# Shaping an antibody against a DUF6572 protein

The target was a DUF6572 domain-containing protein from Gammaproteobacteria.

Target sequence: MSIEQIEVIDAIGIDKETNEVVLTISDHLPWDDEHMFLLQDKLNTYLEFIESEQLNDVYPEALNRSVRINITCAYELSEFAFEFVQNVKNLGVNLTYDVLKS

The binder was an antibody Fv, numbered sequentially along each chain.

Starting design: VH: QVQLQESGPGLVAPSQSLSITCTVSGFFRLLDIVNWVRQPPGKGLEWLGMIFIMDKTYYNSALKSRLSISKDNSKSQVFLKMNSLHTDDTARYYCARWRRYRLDYWGQGTTVTVSS VL: DIVLTQSPASLSASVGETVTITCRASGNIDDKLAWYQQKQGKSPQLLVYYASNLADGVPSRFSGSGSGTQYSLKINSLQPDDFGSYYCQHSDSSTTTFGGGTKLEIK

The predicted pose of the binder on its target:
């Protein structure tokens, strides 16, 4: 599953070092305007999943844990994408990203 | 619940400017994309523009020179400004949430009449 | 820029009949097409998205179909409450556009 399936949570797991539930977005796309709309839609899906109690129903281990969204990127973020991530963090969303090396 | 509500001036004189406010409520509204759409009396829907994240805006190319869309995230408000009004700009003005290639929530609209 | 051509512009039908409204795109839109119902004096309401998915609460007598450049909305067994205007809509990552609308009158 990837960012193109904008209604899907790509992966759920526990970060053993931070004790967080991590919801991962698998992002294989080069950065352009269409990608930014997909990312915003995908993030909204993830945030709704967290708020609506669906996460706790599907993954009971999430109870009483902080939740983090991580974007695993195939491409280095554009300047606009980087600023987007910073703006989402400033809204209080626990959001991280990493870039896979090829 | 996502809700949108438009507030506008009602009556405006030709050559003046129109300002309409869309107040948005609901979860994650700061990440939502807001579109502006108008409908002249007895006519179809006409897209005016939208505001994306970090104030990036897109406009109907035919109206672009007269339009400005902005927002204030702290007030959960999106603004439409249209300059150099004509009587043809008489319409009901809507704001709507764009999500996943569709407009899933609409305000009830506000009627603006451009007349001397 | 994608142009949507909607037909017919108006039609009249009796309760219980089936009607079909069409929307033709000037280029391939990859099923990114929605349908809206607008009753007199009201805001548009989403009926169909991604060409064929019914929005929540929409009766199953509504259905959307099509692909590429040609799309249709079908209303089976018309009810009196179906009177109004119908619009198709396409969005991409920079624009939104509407068809010209179809006015459905119930006899």
């Amino acid at each position: 599953m990837s960012i193109e399936q904008i209604e899907v949570i790509d992966a759920i797991g526990i970060d053993k070092e931070t004790n967080e539930v991590v919801l991962t977005i698998s992002d294989h796309l080069p950065w352009d305007d269409e990608h930014m709309f997909l990312l915003q839609d995908k993030l909204n899906t993830y945030l709704e999943f967290i708020e609506s109690e669906q996460l706790n129903d599907v993954y009971p281990e999430a109870l009483n844990r902080s939740v983090r969204i991580n974007i695993t990127c195939a491409y280095e973020l554009s300047e606009f994408a980087f600023e987007f991530v910073q703006n989402v963090k400033n809204l209080g969303v626990n959001l991280t990203y990493d870039v896979l090396k090829s | 619940q996502v809700q949108l509500q438009e507030s506008g001036p009602g009556l405006v004189a030709p050559s003046q400017s129109l300002s309409i406010t869309c107040t948005v409520s609901g979860f994650f509204r700061l990440l939502d994309i807001v579109n502006w759409v108008r409908q002249p009396p007895g006519k179809g829907l006409e897209w005016l523009g939208m505001i994306f994240i970090m104030d990036k805006t897109y406009y109907n190319s035919a109206l672009k020179s007269r339009l400005s869309i902005s927002k204030d995230n702290s007030k959960s408000q999106v603004f439409l400004k249209m300059n150099s009004l004509h009587t043809d700009d008489t319409a009901r003005y809507y704001c709507a949430r764009w999500r996943r290639y569709r407009l899933d929530y609409w305000g009830q609209g506000t009627t603006v009449t451009v007349s001397s | 820029d994608i142009v949507l051509t909607q037909s017919p512009a108006s039609l009249s039908a009796s309760v219980g009949e089936t009607v079909t409204i069409t929307c033709r795109a000037s280029g391939n839109i990859d099923d990114k097409l929605a349908w809206y119902q607008q009753k007199q004096g009201k805001s548009p309401q989403l009926l169909v998205y991604y060409a064929s998915n019914l929005a929540d609460g929409v009766p199953s007598r509504f259905s959307g179909s099509g692909s590429g450049t040609q799309y249709s909305l079908k209303i089976n067994s018309l009810q009196p409450d179906d009177f109004g205007s119908y619009y198709c809509q396409h969005s991409d990552s920079s624009t939104t556009t509407f068809g010209g609308g179809t006015k459905l009158e119930i006899k």

The site spanned two helical stretches of the target, Asp33 to Glu51 and Phe80 to Leu91, plus loop residues Ile6 and Glu7. Below, antibody residues are marked heavy or light, and unmarked residues are the target's. Every structure, gain, loss and tie was computed, not measured.

## Around the helical face

The first mutant was heavy Asp32→Gly + heavy Arg100→Lys + light Tyr50→Met. Heavy Asp32 and light Tyr50 only grazed the target, while heavy Arg100 touched Ile6, Glu7, Asp41 and Thr45 and formed a salt bridge with Glu48. The combination seemed inconsequential for predicted binding and was set aside. The lysine lost the bridge, but new hydrogen bonds, including the glycine's backbone to Gln40, may have compensated.

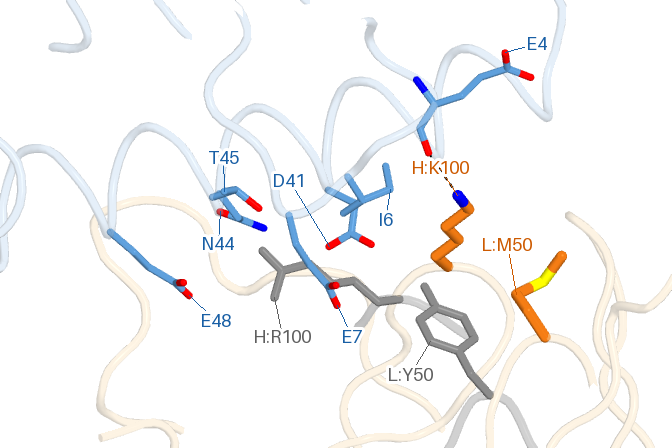
Heavy Arg100→Lys and light Tyr50→Met near Ile6, Glu7 and Glu48, with old side chains gray, new ones orange and target residues blue. Dashes in these pictures mark polar contacts in a single prediction; some don't hold up in repeat predictions, and the text doesn't count them.

Next came heavy Ile53→Leu + light Ser94→Leu. The isoleucine lay against Met36, Gln40, Phe80 and Phe84, and the serine had no lasting contact. This mutant was predicted to gain affinity and became the working design. Heavy Leu53 kept those neighbors and added a backbone hydrogen bond to Gln40, while light Leu94 reached Glu34. Either could have helped.

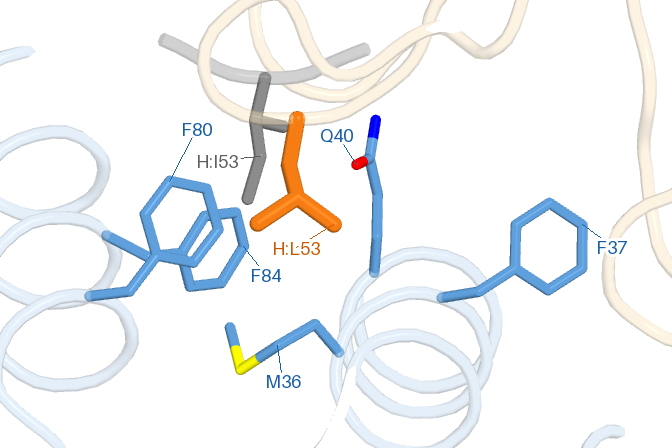
Heavy Ile53→Leu among Met36, Gln40, Phe80 and Phe84.

Heavy Leu30→Tyr + heavy Leu53→Ile restored that isoleucine and replaced a leucine that touched Leu91 and hydrogen-bonded to Gln40 through its backbone. The model suggested weaker binding. The tyrosine only brushed Leu91, the isoleucine retained just Phe84, and both backbone bonds to Gln40 vanished, hinting at a poorer fit.

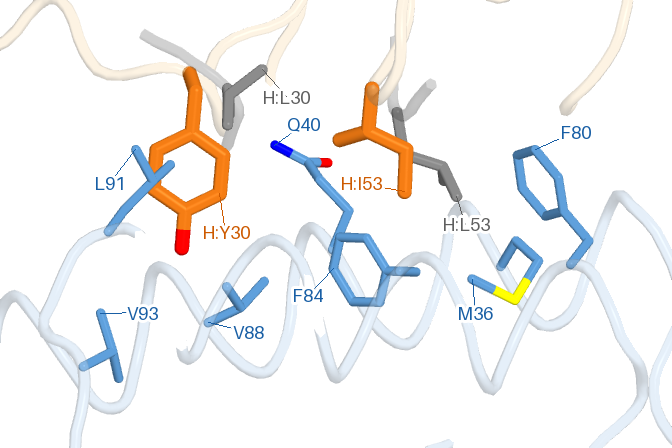
Heavy Leu53→Ile and Leu30→Tyr near Gln40, Phe84 and Leu91.

## The acidic edges and Gln40

Heavy Arg99→Lys + heavy Arg100→Lys changed two residues that bridged to Glu48, the second also to Glu7. The predicted grip loosened sharply. Both lysines kept the charge but lost the bridges, perhaps lacking arginine's reach and broad hydrogen-bonding tip. Since heavy Lys100 had been tolerated earlier, heavy position 99 was the likelier culprit.

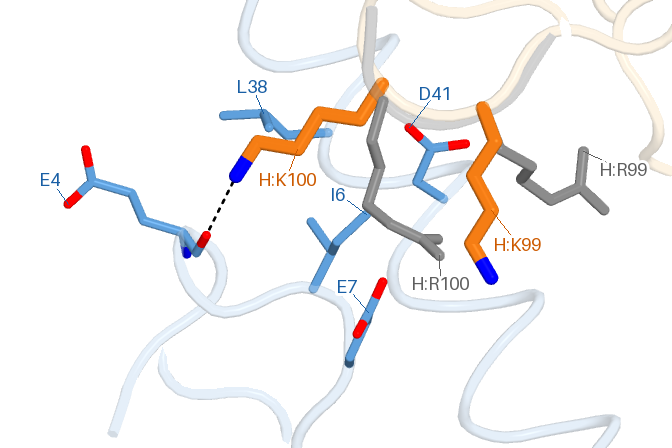
Heavy Arg99→Lys and Arg100→Lys near Ile6, Glu7 and Asp41, with the old binder laid onto the new pose.

In heavy Leu31→Ile + light Ser93→Asp, the leucine had touched Phe84 and made backbone bonds to Gln40 and Asn44, and the serine had rested on Glu34 and Phe37. Against the working design, modelled binding was far worse. The isoleucine kept the bonds but traded Phe84 for other packing. The aspartate put negative charge beside Glu34, a likely source of repulsion.

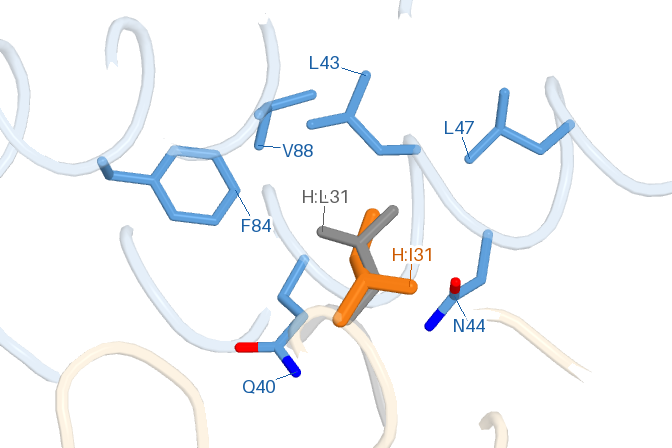
Heavy Leu31→Ile near Gln40, Leu43, Asn44 and Phe84.

## The hydrophobic patch and its surroundings

Heavy Leu30→Pro + heavy Met54→Leu replaced the leucine beside Leu91 and a methionine lying across Phe80, Glu83, Phe84 and Asn87. The pair appeared favorable to predicted binding and was carried forward. The proline kept Leu91 but lost the Gln40 bond, and the new leucine lost Phe80. These contacts did not explain the gain, though less flexible residues might have steadied the loops.

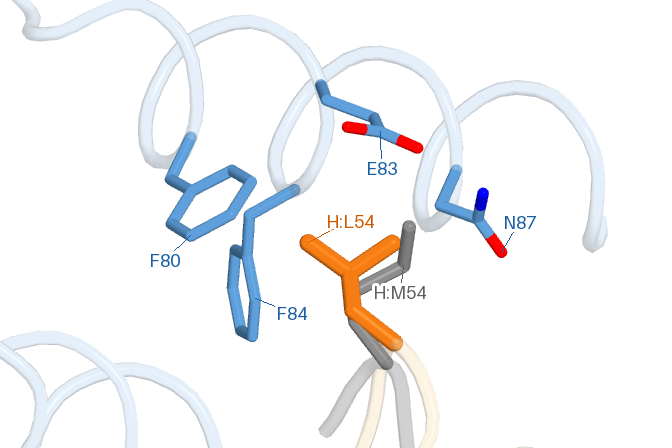
Heavy Met54→Leu beside Phe80, Glu83, Phe84 and Asn87.

Heavy Asp32→Tyr + light Lys32→Arg involved an aspartate skimming Gln40 and a lysine that by then had no stable partner. This mutant was expected to lose affinity. Neither larger side chain found a firm contact, and packing shifted elsewhere without revealing a clear cause.

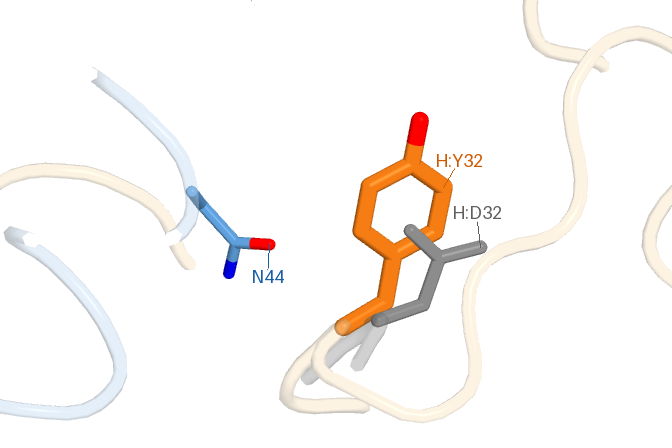
Heavy Asp32→Tyr near Asn44.

Then came heavy Leu53→Arg + light Tyr49→Trp. The leucine now sat on Phe84 and Asn87, and the framework tyrosine grazed Glu7. Computed binding was much weaker. The tryptophan made no lasting contact. The arginine gained a salt bridge to Asp33, but lodging a charged residue against Met36, Phe80 and Phe84 may have cost more than the bridge returned.

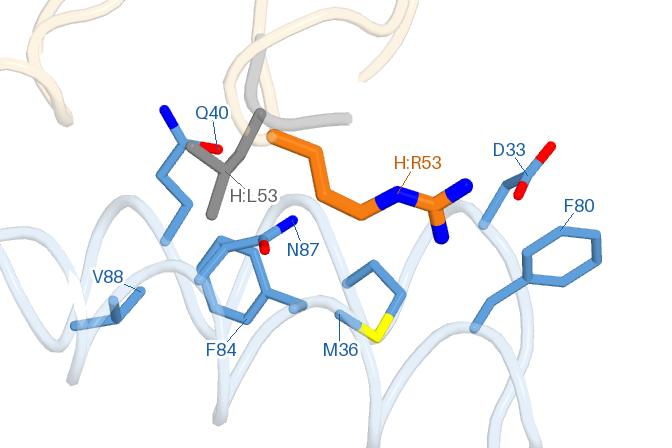
Heavy Leu53→Arg near Asp33, Met36, Phe80 and Phe84.

## The rim of the site

Heavy Phe28→Asn + heavy Arg102→Asn removed a ring lying on Leu47 and Glu51 and a salt bridge to Glu7. The modelled hold slackened greatly. Heavy Asn28 barely reached the helix and heavy Asn102 had no steady partner, so short, neutral side chains apparently supplied neither the packing nor the charge.

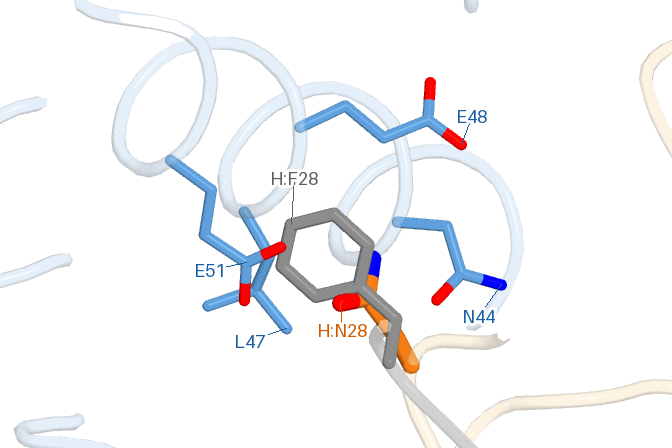
Heavy Phe28→Asn near Asn44, Leu47, Glu48 and Glu51.

The next mutant was heavy Phe52→Leu + heavy Lys56→Arg + heavy Arg100→Ala. The phenylalanine touched Met36 and Phe37, the lysine paired with Asp33, and the arginine bridged to Glu7 and Glu48. It was predicted to bind better than the working design and took its place. Heavy Leu52 packed against Phe37 and Gln40, and heavy Arg56 kept the Asp33 bridge. The alanine retained Ile6, Glu7 and a backbone bond to Asp41, suggesting that its predecessor's bridges were dispensable. Heavy Arg29 also engaged Leu47 and Glu51 as heavy Phe28 left Leu47. No single replacement could be credited.

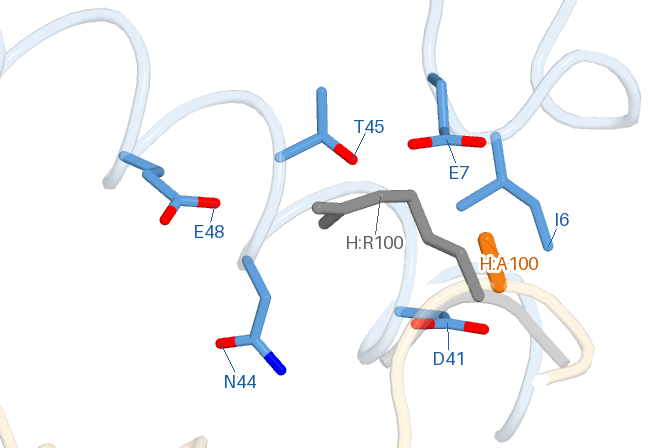
Heavy Arg100→Ala near Ile6, Glu7, Asp41 and Glu48.

## Phe37 and the flanking acids

Heavy Ile33→Gly + heavy Leu52→Ile altered two residues that both covered Phe37 and Gln40. It seemed strongly unfavorable to predicted binding. Heavy Ile52 kept both contacts while the glycine kept neither, probably leaving a gap in the middle of the interface.

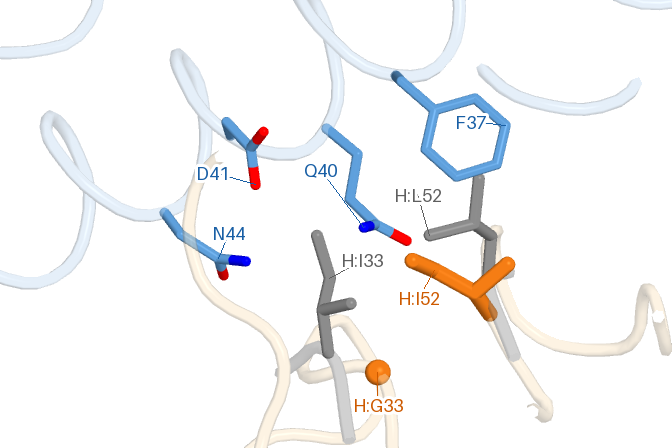
Heavy Leu52→Ile and Ile33→Gly near Phe37 and Gln40.

In heavy Arg102→Leu + light Ser93→Asp, the arginine had paired with Glu7 and the serine had hydrogen-bonded to Glu34. The mutant was predicted to lose affinity. The leucine found no partner and the aspartate again faced Glu34, so both replacements plausibly worsened the charge match.

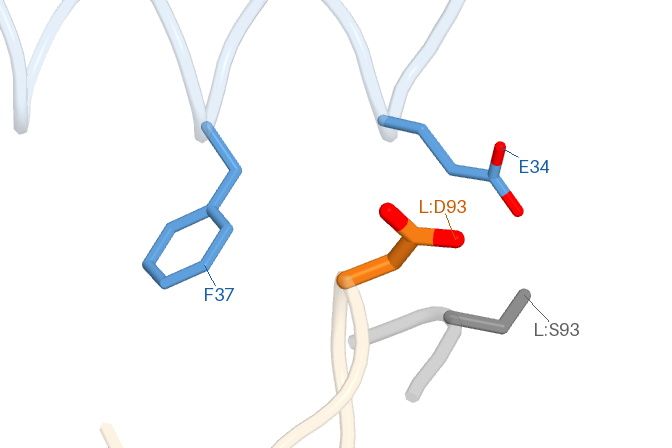
Light Ser93→Asp beside Glu34 and Phe37.

Heavy Leu52→Val + heavy Arg56→Leu + heavy Ala100→Arg changed the residues on Phe37 and Gln40, on Asp33 and Phe80, and on Ile6 and Glu7, respectively. The calculation pointed to poorer binding. Heavy Arg100 recovered its bridges, but the valine lost Gln40 and heavy Leu56 lost Asp33. Those losses may have outweighed the recovery.

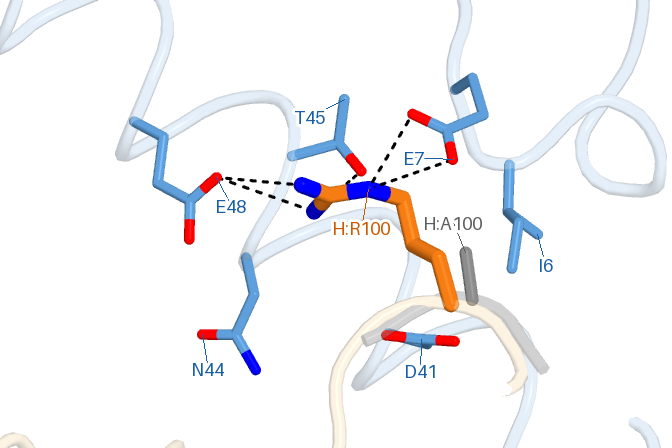
Heavy Ala100→Arg near Glu7, Asp41, Thr45 and Glu48.

Heavy Trp98→Gly + light Ser93→Pro replaced a tryptophan that touched Phe37 and hydrogen-bonded to Asp41, along with the serine bonded to Glu34. The predicted grip stayed about the same, and the working design was kept. The glycine hardly touched Asp41, but the proline settled against Glu34 and Phe37, possibly offsetting the missing ring.

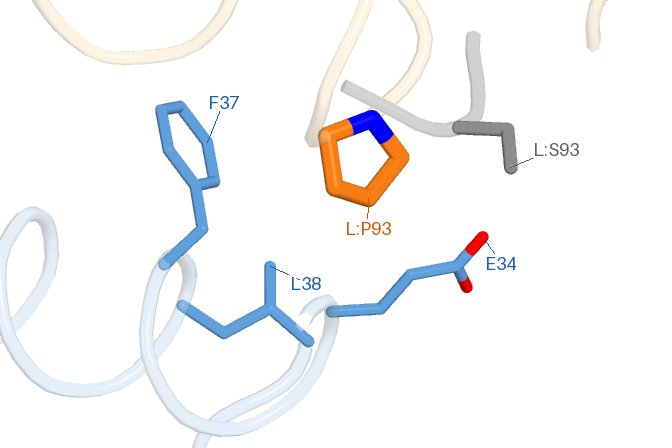
Light Ser93→Pro near Glu34, Phe37 and Leu38, with the old binder laid onto the new pose.

Heavy Ile33→Trp + heavy Ala100→Tyr enlarged the residue on Phe37 and Gln40 and the one beside Ile6 and Glu7. Compared with the working design, expected binding was far worse. Both rings kept the old contacts and the tryptophan added Asp41. However, hydrogen bonds from heavy Tyr58 to Asp33 and heavy Arg99 to Thr45 disappeared, suggesting that the bulk displaced neighbors.

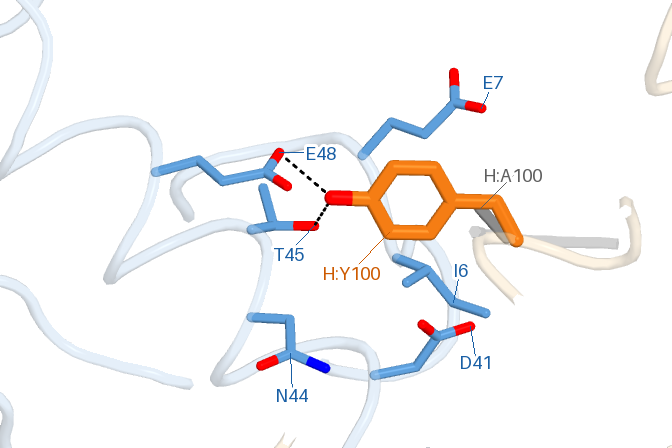
Heavy Ala100→Tyr near Ile6, Glu7 and Asp41.

## What the target asks of a binder

The best design carried heavy Leu30→Pro + Phe52→Leu + Ile53→Leu + Met54→Leu + Lys56→Arg + Arg100→Ala, with light Ser94→Leu. It was predicted to bind far better than the start, with a confidently modelled interface.

Final design: VH: QVQLQESGPGLVAPSQSLSITCTVSGFFRPLDIVNWVRQPPGKGLEWLGMILLLDRTYYNSALKSRLSISKDNSKSQVFLKMNSLHTDDTARYYCARWRAYRLDYWGQGTTVTVSS VL: DIVLTQSPASLSASVGETVTITCRASGNIDDKLAWYQQKQGKSPQLLVYYASNLADGVPSRFSGSGSGTQYSLKINSLQPDDFGSYYCQHSDSLTTTFGGGTKLEIK

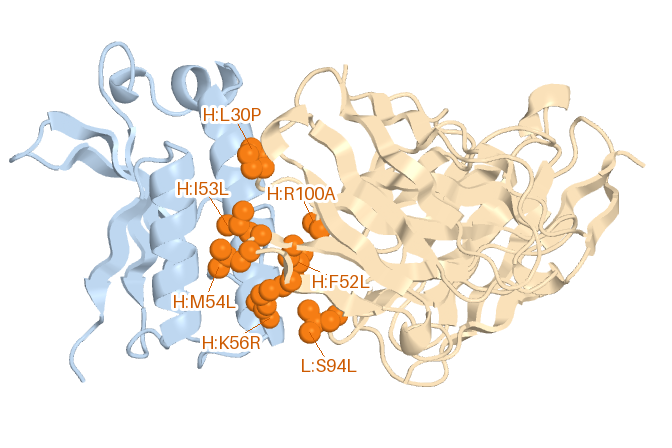
The final complex, with the target pale blue, the binder pale orange and side chains that differ from the start as orange spheres.

Because replacements came in groups, each position's role remained an inference. The predictions favored medium-sized aliphatic side chains at the center: heavy Ile33 and Leu52 over Phe37 and Gln40, and heavy Leu53 and Leu54 over Phe84 and Asn87. Heavy Leu31 supplied backbone bonds to Gln40 and Asn44, heavy Pro30 met Leu91, and light Leu94 added packing around Glu34.

Along the acidic rim, they favored heavy Arg56 at Asp33, heavy Arg99 at Glu48 and heavy Arg102 at Glu7, while alanine sufficed at heavy 100. They argued against negative charge at light 93, arginine at heavy 53, a short polar residue at heavy 28, and either emptying or overfilling heavy 33.